The target, a DUF6455 family protein from Rhizobium: MSILNYFIRVNEHAMLLEAMTAKLGLTAHLEELPDHRNVMKRAGQRCLACSRPHDCADWLEDNDEPEQAPRFCRNRDLFARMRDQMLADQAAQNSL

The starting antibody Fv: VH: EVQLVESGGGLVQPGGSLRLSCAASEFQLSYNNESWVRQAPGKGLEWVSVIFFFGLPLYADSVKGRFTISRDNSKNTLYLQMNSLRAEDTGVYYCARAEEHRFLYWGQGTLVTVSS VL: DIQMTQSPSSLSASVGDRVTITCQASQDIGNYLNWYQQKPGKAPKLLIFDATKLRTGVPSRFSASGSGTDFTFTISSLQPEDIATYYCHQGLSPSATFGQGTRLEIK

Modelled complex:
Amino acid sequence: MSILNYFIRVNEHAMLLEAMTAKLGLTAHLEELPDHRNVMKRAGQRCLACSRPHDCADWLEDNDEPEQAPRFCRNRDLFARMRDQMLADQAAQNSL
Amino acid sequence: EVQLVESGGGLVQPGGSLRLSCAASEFQLSYNNESWVRQAPGKGLEWVSVIFFFGLPLYADSVKGRFTISRDNSKNTLYLQMNSLRAEDTGVYYCARAEEHRFLYWGQGTLVTVSS
Amino acid sequence: DIQMTQSPSSLSASVGDRVTITCQASQDIGNYLNWYQQKPGKAPKLLIFDATKLRTGVPSRFSASGSGTDFTFTISSLQPEDIATYYCHQGLSPSATFGQGTRLEIK
Repeated sequence: MSILNYFIRVNEHAMLLEAMTAKLGLTAHLEELPDHRNVMKRAGQRCLACSRPHDCADWLEDNDEPEQAPRFCRNRDLFARMRDQMLADQAAQNSL
Repeated sequence: EVQLVESGGGLVQPGGSLRLSCAASEFQLSYNNESWVRQAPGKGLEWVSVIFFFGLPLYADSVKGRFTISRDNSKNTLYLQMNSLRAEDTGVYYCARAEEHRFLYWGQGTLVTVSS
Repeated sequence: DIQMTQSPSSLSASVGDRVTITCQASQDIGNYLNWYQQKPGKAPKLLIFDATKLRTGVPSRFSASGSGTDFTFTISSLQPEDIATYYCHQGLSPSATFGQGTRLEIK
């Protein structure tokens, strides 16, 4: 892989990770996590290892308000845990 | 509104070193890639380095091995350590934050002059 | 690196004139092209992103078009405050490349 192609790949994956986080409605919840920078650092490393950026881009375009990341996403389990925690926090807040 | 303020520029002899800093007005900007872009006197803009929010640094060939980009998240501050400076490194150094594929926020720049 | 060739390098025009600046990429960059305005002694300012989209607050006299390798930036009716250098920028690669700039002056 050429250095230019590697740079383009890195840039593309960074944007797809940001878009996926926003698409799943997790941006605000992530910013509330005490360790969010390290969470996103590790998420970025997983995403950079992903070989399916075009499938990810297509999925993002094809899905409007998804509740779950696609099964091929290497951050699928992370996003699921974040969403479960977000819903649990909302339920606790509503019961007060 | 994010405000970026560069500092650390000055006059230095060839072979010398400087460390530039870029302080941001807001904490917790988690997803912005941060870059240094320079401009020689009377010349155009030249990208120097970027650090991605997940910690990966990339460098222009002209500075690779001499410059090191780093970030202190606790201080919301971007750094550029410049070693083995050359006359052609002279210019105004801007820090910039990218949102997606574009530089949305720019500092006002700090002047670096490398001369005998 | 992706080379960005910007034309013209300088331009002199009268208030009210239509001004056109072009930018050509050495390879297909899709719509990942941005336009910046830099006034003397100031930092660059983003005007147009994704080849055609105006940043909020940018006057409607500014517009841009193109995709792939050929891009155009237009000021429909030049105003005195538009004196600046304009740069195109490819955002496909993080090794950002800028056009050499177009210095715009008022006659």

The site is helical. Target Phe7, Val10, Asn11, Ala14 and Met15 meet heavy CDR-H2, heavy CDR-H3 and light CDR-L3, while the heavy chain also reaches target Leu30, Arg37, Met40 and Gly44. Antibody residues are marked heavy or light and numbered sequentially along each chain. All structures and binding effects here come from computation, and none from experiment. Each trial is compared with the parent sequence, the best design up to that point.

What happens with valine in place of heavy Phe52 and phenylalanine in place of light Leu92?

Result: The variant ranks far worse. In the parent, heavy Phe52 rests on target Val10, Asn11 and Ala14, while light Leu92 touches target Ile8 and makes a backbone hydrogen bond to Asn11. The variant has no reliably modelled complex, and neither mutation can be blamed alone.

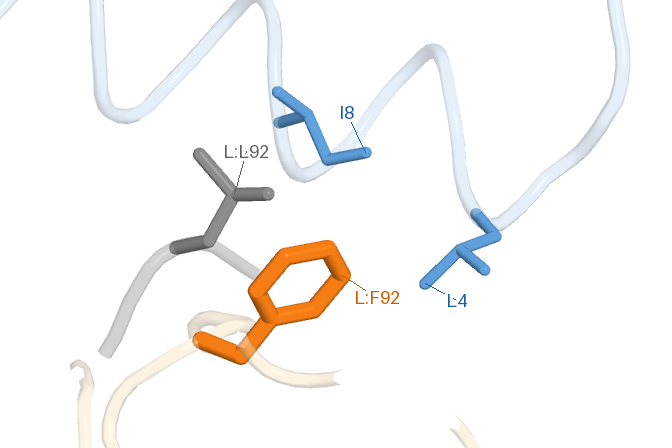
Phenylalanine (orange) in place of light Leu92 (gray), with target Leu4 and Ile8 (blue). Dashes in these pictures mark polar contacts in a single prediction; the description keeps to bonds found in a majority of the models.

How does the design fare with isoleucine in place of heavy Leu58 and phenylalanine in place of light Ser93?

Result: It is predicted to bind far worse. Heavy Leu58 originally lies against target Phe7, and light Ser93 only grazes target Leu4, Phe7, Ile8 and Asn11. A large ring might crowd that space, but the new contacts are uncertain and either mutation could be responsible.

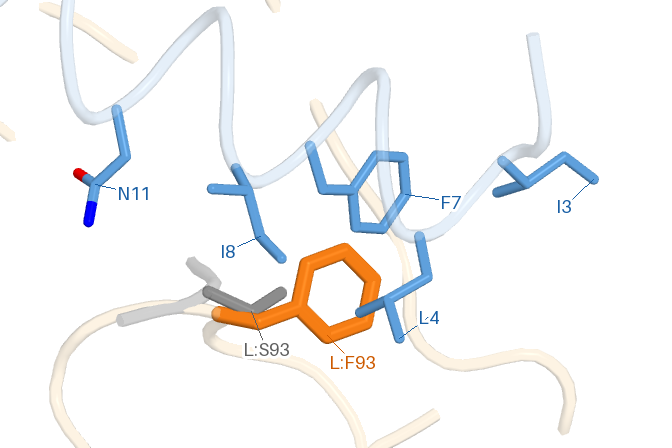
Phenylalanine in place of light Ser93, overlaid on the parent pose near target Leu4, Phe7, Ile8 and Asn11.

What is the effect of glutamate in place of heavy Phe53?

Result: The predicted effect is strongly negative. The parent's ring sits against target Ala14, Leu17 and Met40. No dependable pose emerges for glutamate, whose charge is probably costly to bury in this nonpolar patch.

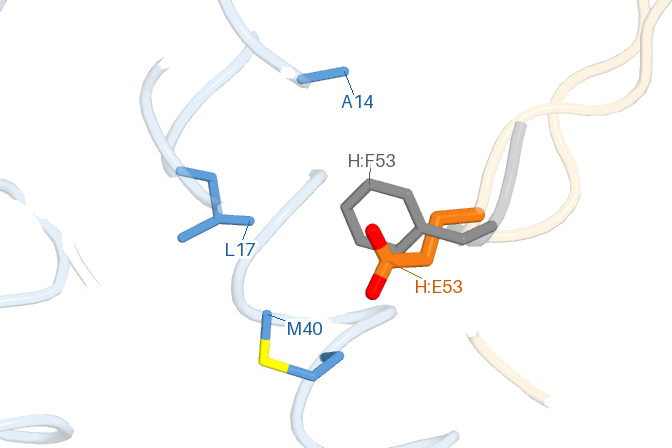
Glutamate in place of heavy Phe53, overlaid on the parent pose near target Ala14, Leu17 and Met40.

How does serine in place of heavy Leu56 compare?

Result: It is far inferior by the score. Leucine covers target Tyr6 and Val10, and small, polar serine probably cannot replace that hydrophobic surface. Where the variant would sit is unclear.

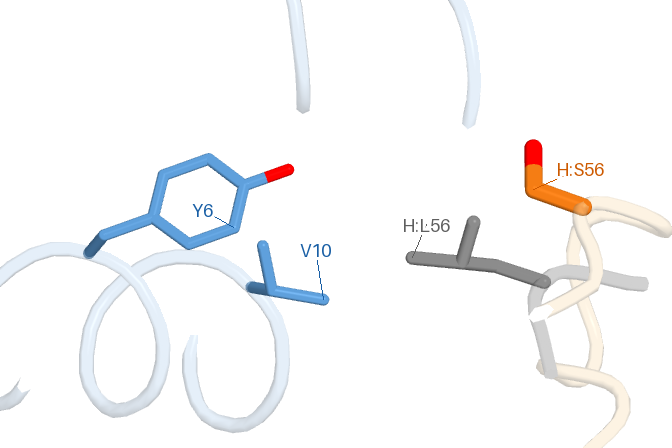
Serine in place of heavy Leu56, with target Tyr6 and Val10.

What about lysine in place of heavy Leu56?

Result: This trial also ranks far worse, with no trustworthy pose. Lysine is long enough to replace leucine beside target Tyr6 and Val10, but it carries a charge. Taken with serine, it suggests that this position needs nonpolar character.

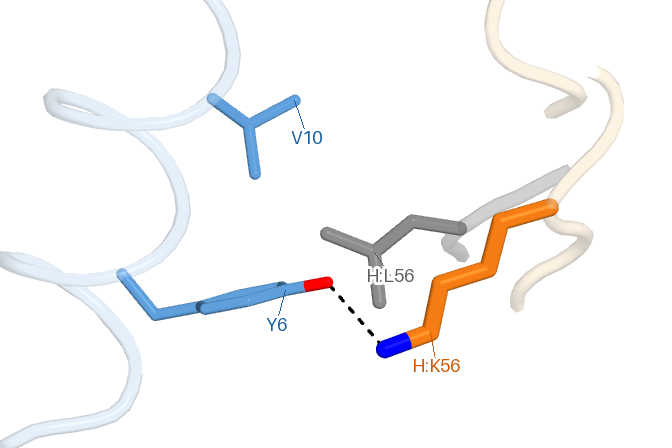
Lysine in place of heavy Leu56, with target Tyr6 and Val10.

What follows from tyrosine in place of heavy Phe52?

Result: The variant is predicted to bind far better and becomes the parent sequence. The ring keeps its contacts with target Val10, Asn11 and Ala14 and adds a hydrogen bond to Asn11, the likely source of the gain. Elsewhere, heavy Tyr31 reaches target Thr27 and heavy Leu58 reaches target Val10, while heavy Phe54 leaves target Lys41.

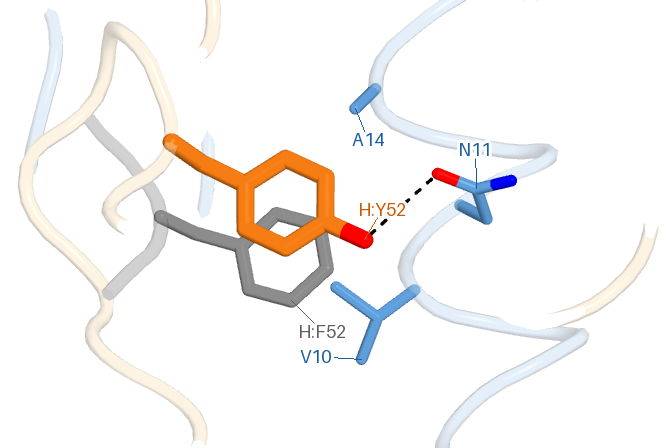
Tyrosine in place of heavy Phe52, with target Val10, Asn11 and Ala14.

What happens with glycine in place of both heavy Ser30 and heavy Phe54?

Result: The pair is far inferior by the score. In the parent, heavy Ser30 touches target Glu31, and heavy Phe54 lies over target Ala14 and Gly44. Glycine removes both side chains and may loosen the loops, though the variant's geometry is unresolved and the two effects cannot be separated.

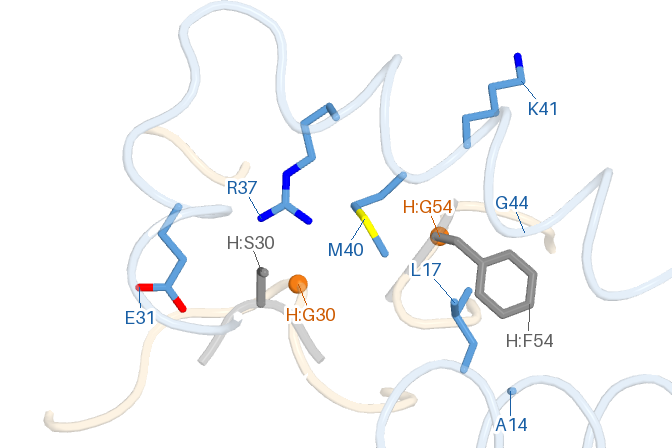
Glycine in place of heavy Ser30 and Phe54, overlaid on the parent pose near target Ala14, Glu31 and Gly44.

How do tyrosine in place of heavy Phe54 and glutamate in place of light Ser95 perform together?

Result: They rank far worse, and the complex cannot be placed with confidence. One adds a hydroxyl near target Ala14 and Gly44, and the other puts a charge where serine meets target Phe7. Either polar group could be unwelcome on these nonpolar surfaces.

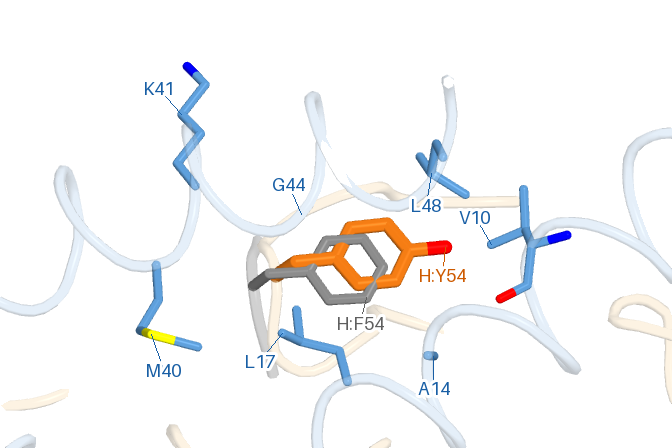
Tyrosine in place of heavy Phe54, overlaid on the parent pose near target Ala14, Gly44 and Leu48.

What comes of phenylalanine in place of heavy Leu29 and threonine in place of heavy His101?

Result: The predicted effect is positive, and both mutations join the parent sequence. Heavy position 29 shifts its contact from target Thr27 to Glu31. Threonine gives up histidine's hydrogen bond to target Asn11 but stays against Met15, which light Tyr32 now touches too. Improved packing may outweigh the lost bond, but neither mutation can claim the credit alone.

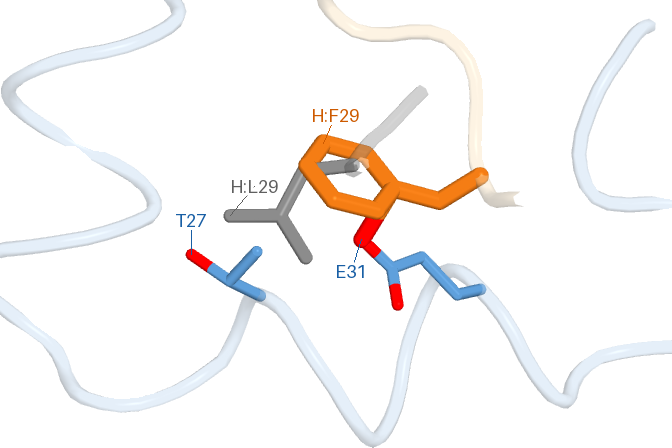
Phenylalanine in place of heavy Leu29, with target Thr27 and Glu31.

How does the design respond to methionine in place of heavy Phe54 and phenylalanine in place of heavy Leu58?

Result: It is predicted to bind far worse. Methionine keeps target Gly44 but trades Ala14 and Leu48 for Val10 and a backbone hydrogen bond to Gln45. Heavy position 58 moves from target Phe7 and Val10 to Tyr6. Despite other new CDR-H2 contacts, heavy Tyr31 loses target Thr21, Thr27 and Leu30, suggesting that the pair disturbs the wider fit.

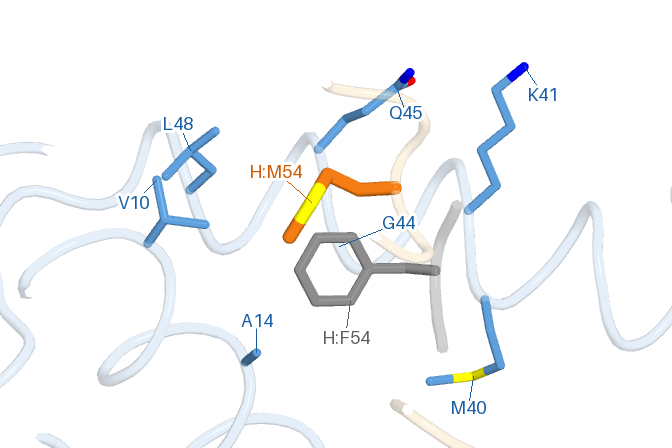
Methionine in place of heavy Phe54, with target Val10, Ala14, Gly44, Gln45 and Leu48.

What does asparagine in place of light Tyr32 do?

Result: The design ranks far worse. Tyrosine leans on target Met15, whereas the shorter, polar asparagine finds no lasting partner. Heavy Tyr31 also exchanges target Thr21, Thr27 and Leu30 for Leu17, and heavy Phe27 meets target His36 and Arg37. The light-chain ring may therefore help orient the whole antibody.

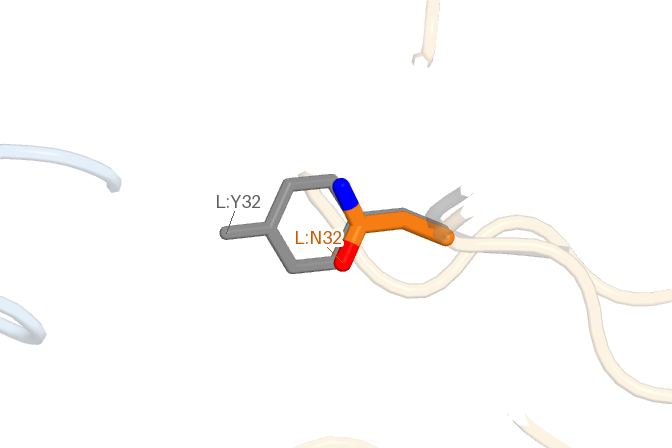
Asparagine in place of light Tyr32, with the parent overlaid on the new pose and no target residue near enough to draw.

What is the outcome with histidine in place of heavy Phe29?

Result: The variant is inferior by the score. Phenylalanine presses against target Glu31, while the smaller, more polar histidine only brushes Glu31 and Arg37. Target Arg37 gains contacts with heavy Phe27 and Gln28 but loses its hydrogen bond to heavy Asn73. The gains apparently fail to offset this and lost CDR-H2 contacts with target Val10 and Leu48.

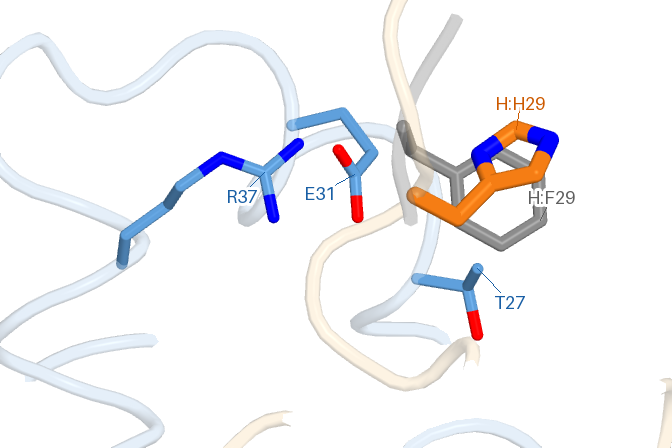
Histidine in place of heavy Phe29, with target Thr27, Glu31 and Arg37.

How does serine in place of heavy Tyr31 fare?

Result: Its predicted effect is strongly negative. Tyrosine spans target Glu18, Thr21, Thr27, Leu30 and Met40, while serine scarcely reaches Glu18. A new contact between heavy Phe27 and target His36 seems a poor substitute for so much packing.

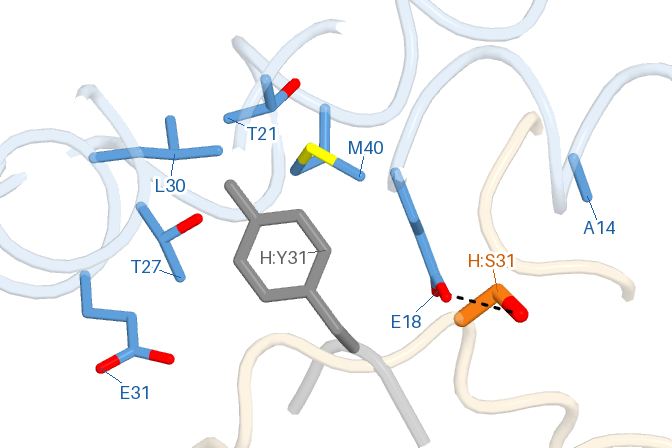
Serine in place of heavy Tyr31, with target Glu18, Thr21, Thr27, Leu30 and Met40.

How does phenylalanine in place of heavy Tyr31 fare?

Result: It is superior by the score and is carried into the parent sequence. The ring retains target Glu18, Thr21, Leu30 and Met40, losing Thr27, and heavy Phe29 gains target Leu30. Alongside the serine trial, this suggests that the ring matters here and the hydroxyl is dispensable.

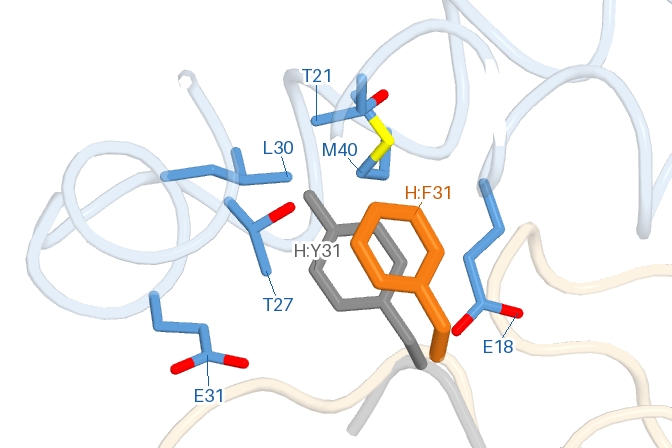
Phenylalanine in place of heavy Tyr31, with target Glu18, Thr21, Leu30 and Met40.

What happens with methionine in place of heavy Tyr52 and arginine in place of light Ser93?

Result: Predicted binding is far worse, and no clear pose is found. Methionine cannot reproduce tyrosine's hydrogen bond to target Asn11, and arginine adds bulk and charge where serine skims target Leu4, Phe7, Ile8 and Asn11. Either or both could explain the drop.

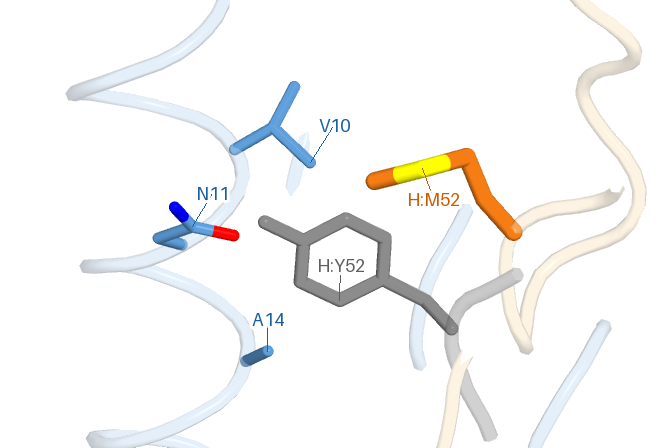
Methionine in place of heavy Tyr52, with target Val10, Asn11 and Ala14.

What is the effect of phenylalanine in place of heavy Tyr52?

Result: This reversal ranks far worse. The ring keeps target Val10 but loses Ala14 and Asn11, including the hydrogen bond. Heavy Phe29, Trp47 and Phe54 also part from target Leu30, Phe7 and Ala14, respectively. Since only a hydroxyl is removed, that group probably helps hold the interface in register.

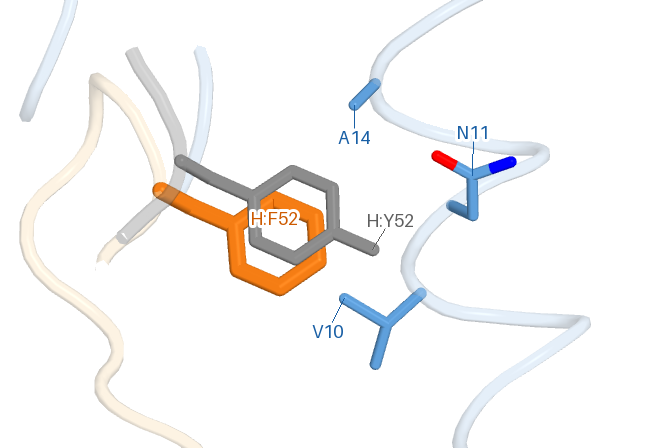
Phenylalanine in place of heavy Tyr52, with target Val10, Asn11 and Ala14.

How does tyrosine in place of heavy Gln28 compare?

Result: By the score, it is far inferior. Glutamine makes only a glancing contact with target Arg37, and the variant has no reliable pose. The contacts do not explain so large a loss.

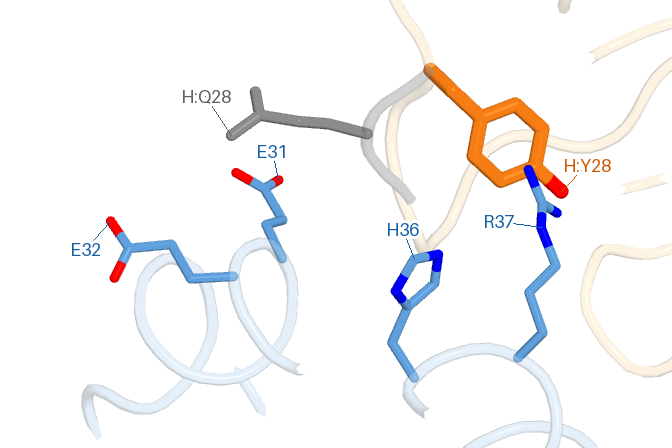
Tyrosine in place of heavy Gln28, overlaid on the parent pose near target Glu31, His36 and Arg37.

What follows from aspartate in place of heavy Phe31 and methionine in place of light Pro94?

Result: The pair has a strongly negative predicted effect. Aspartate replaces a ring lying on target Glu18, Thr21, Leu30 and Met40, and might repel Glu18. Methionine replaces a rigid proline against target Phe7 and Asn11. The new arrangement is uncertain, as is each mutation's share of the loss.

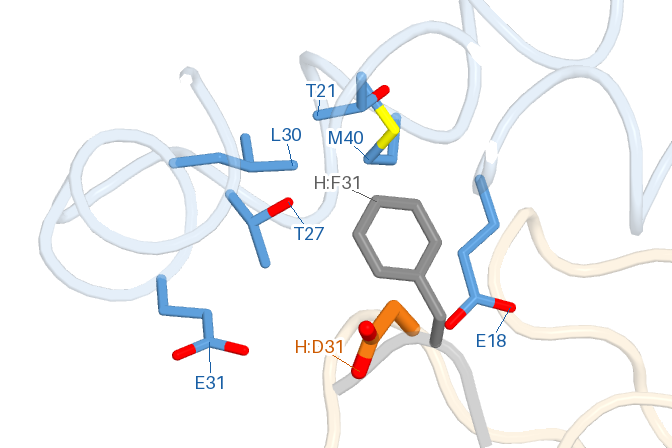
Aspartate in place of heavy Phe31, overlaid on the parent pose near target Glu18, Thr21, Leu30 and Met40.

The best design carries heavy Phe29, Phe31, Tyr52 and Thr101 with an unchanged light chain. It ranks far better than the start, and its interface is predicted with confidence.

Its sequence: VH: EVQLVESGGGLVQPGGSLRLSCAASEFQFSFNNESWVRQAPGKGLEWVSVIYFFGLPLYADSVKGRFTISRDNSKNTLYLQMNSLRAEDTGVYYCARAEETRFLYWGQGTLVTVSS VL: DIQMTQSPSSLSASVGDRVTITCQASQDIGNYLNWYQQKPGKAPKLLIFDATKLRTGVPSRFSASGSGTDFTFTISSLQPEDIATYYCHQGLSPSATFGQGTRLEIK

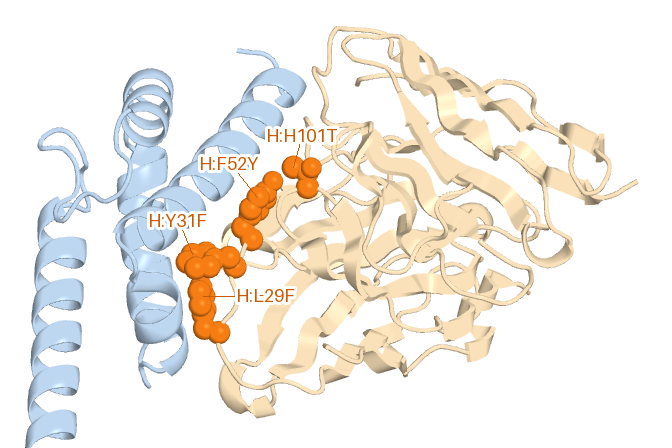
The whole final complex, with the target pale blue, the antibody pale orange and side chains that differ from the start as orange spheres.

Against this target, the predictions favor broad hydrophobic packing around hydrogen bonds to target Asn11. Tyrosine at heavy 52 supplies both, supported by backbone hydrogen bonds from light Gly91 and Leu92. Phenylalanines at heavy 29 and 31 cover target Leu30 and Met40, while heavy Phe53, Phe54, Leu56 and Leu58 suit the nonpolar surface of target Phe7, Val10, Ala14, Leu17 and Leu48. Light Pro94 also rests on target Phe7. At target Met15, the favored arrangement has the ring of light Tyr32 alongside heavy Thr101.

The predictions argue against charge at heavy 53, polar or charged side chains at heavy 56, histidine at heavy 29, small polar replacements for the rings at heavy 31 and light 32, and removing the hydroxyl at heavy 52. Tyrosine at heavy 28 is also disfavored. Replacing heavy Phe54 or Leu58 and enlarging light Ser93 look risky, although that evidence comes only from paired mutations.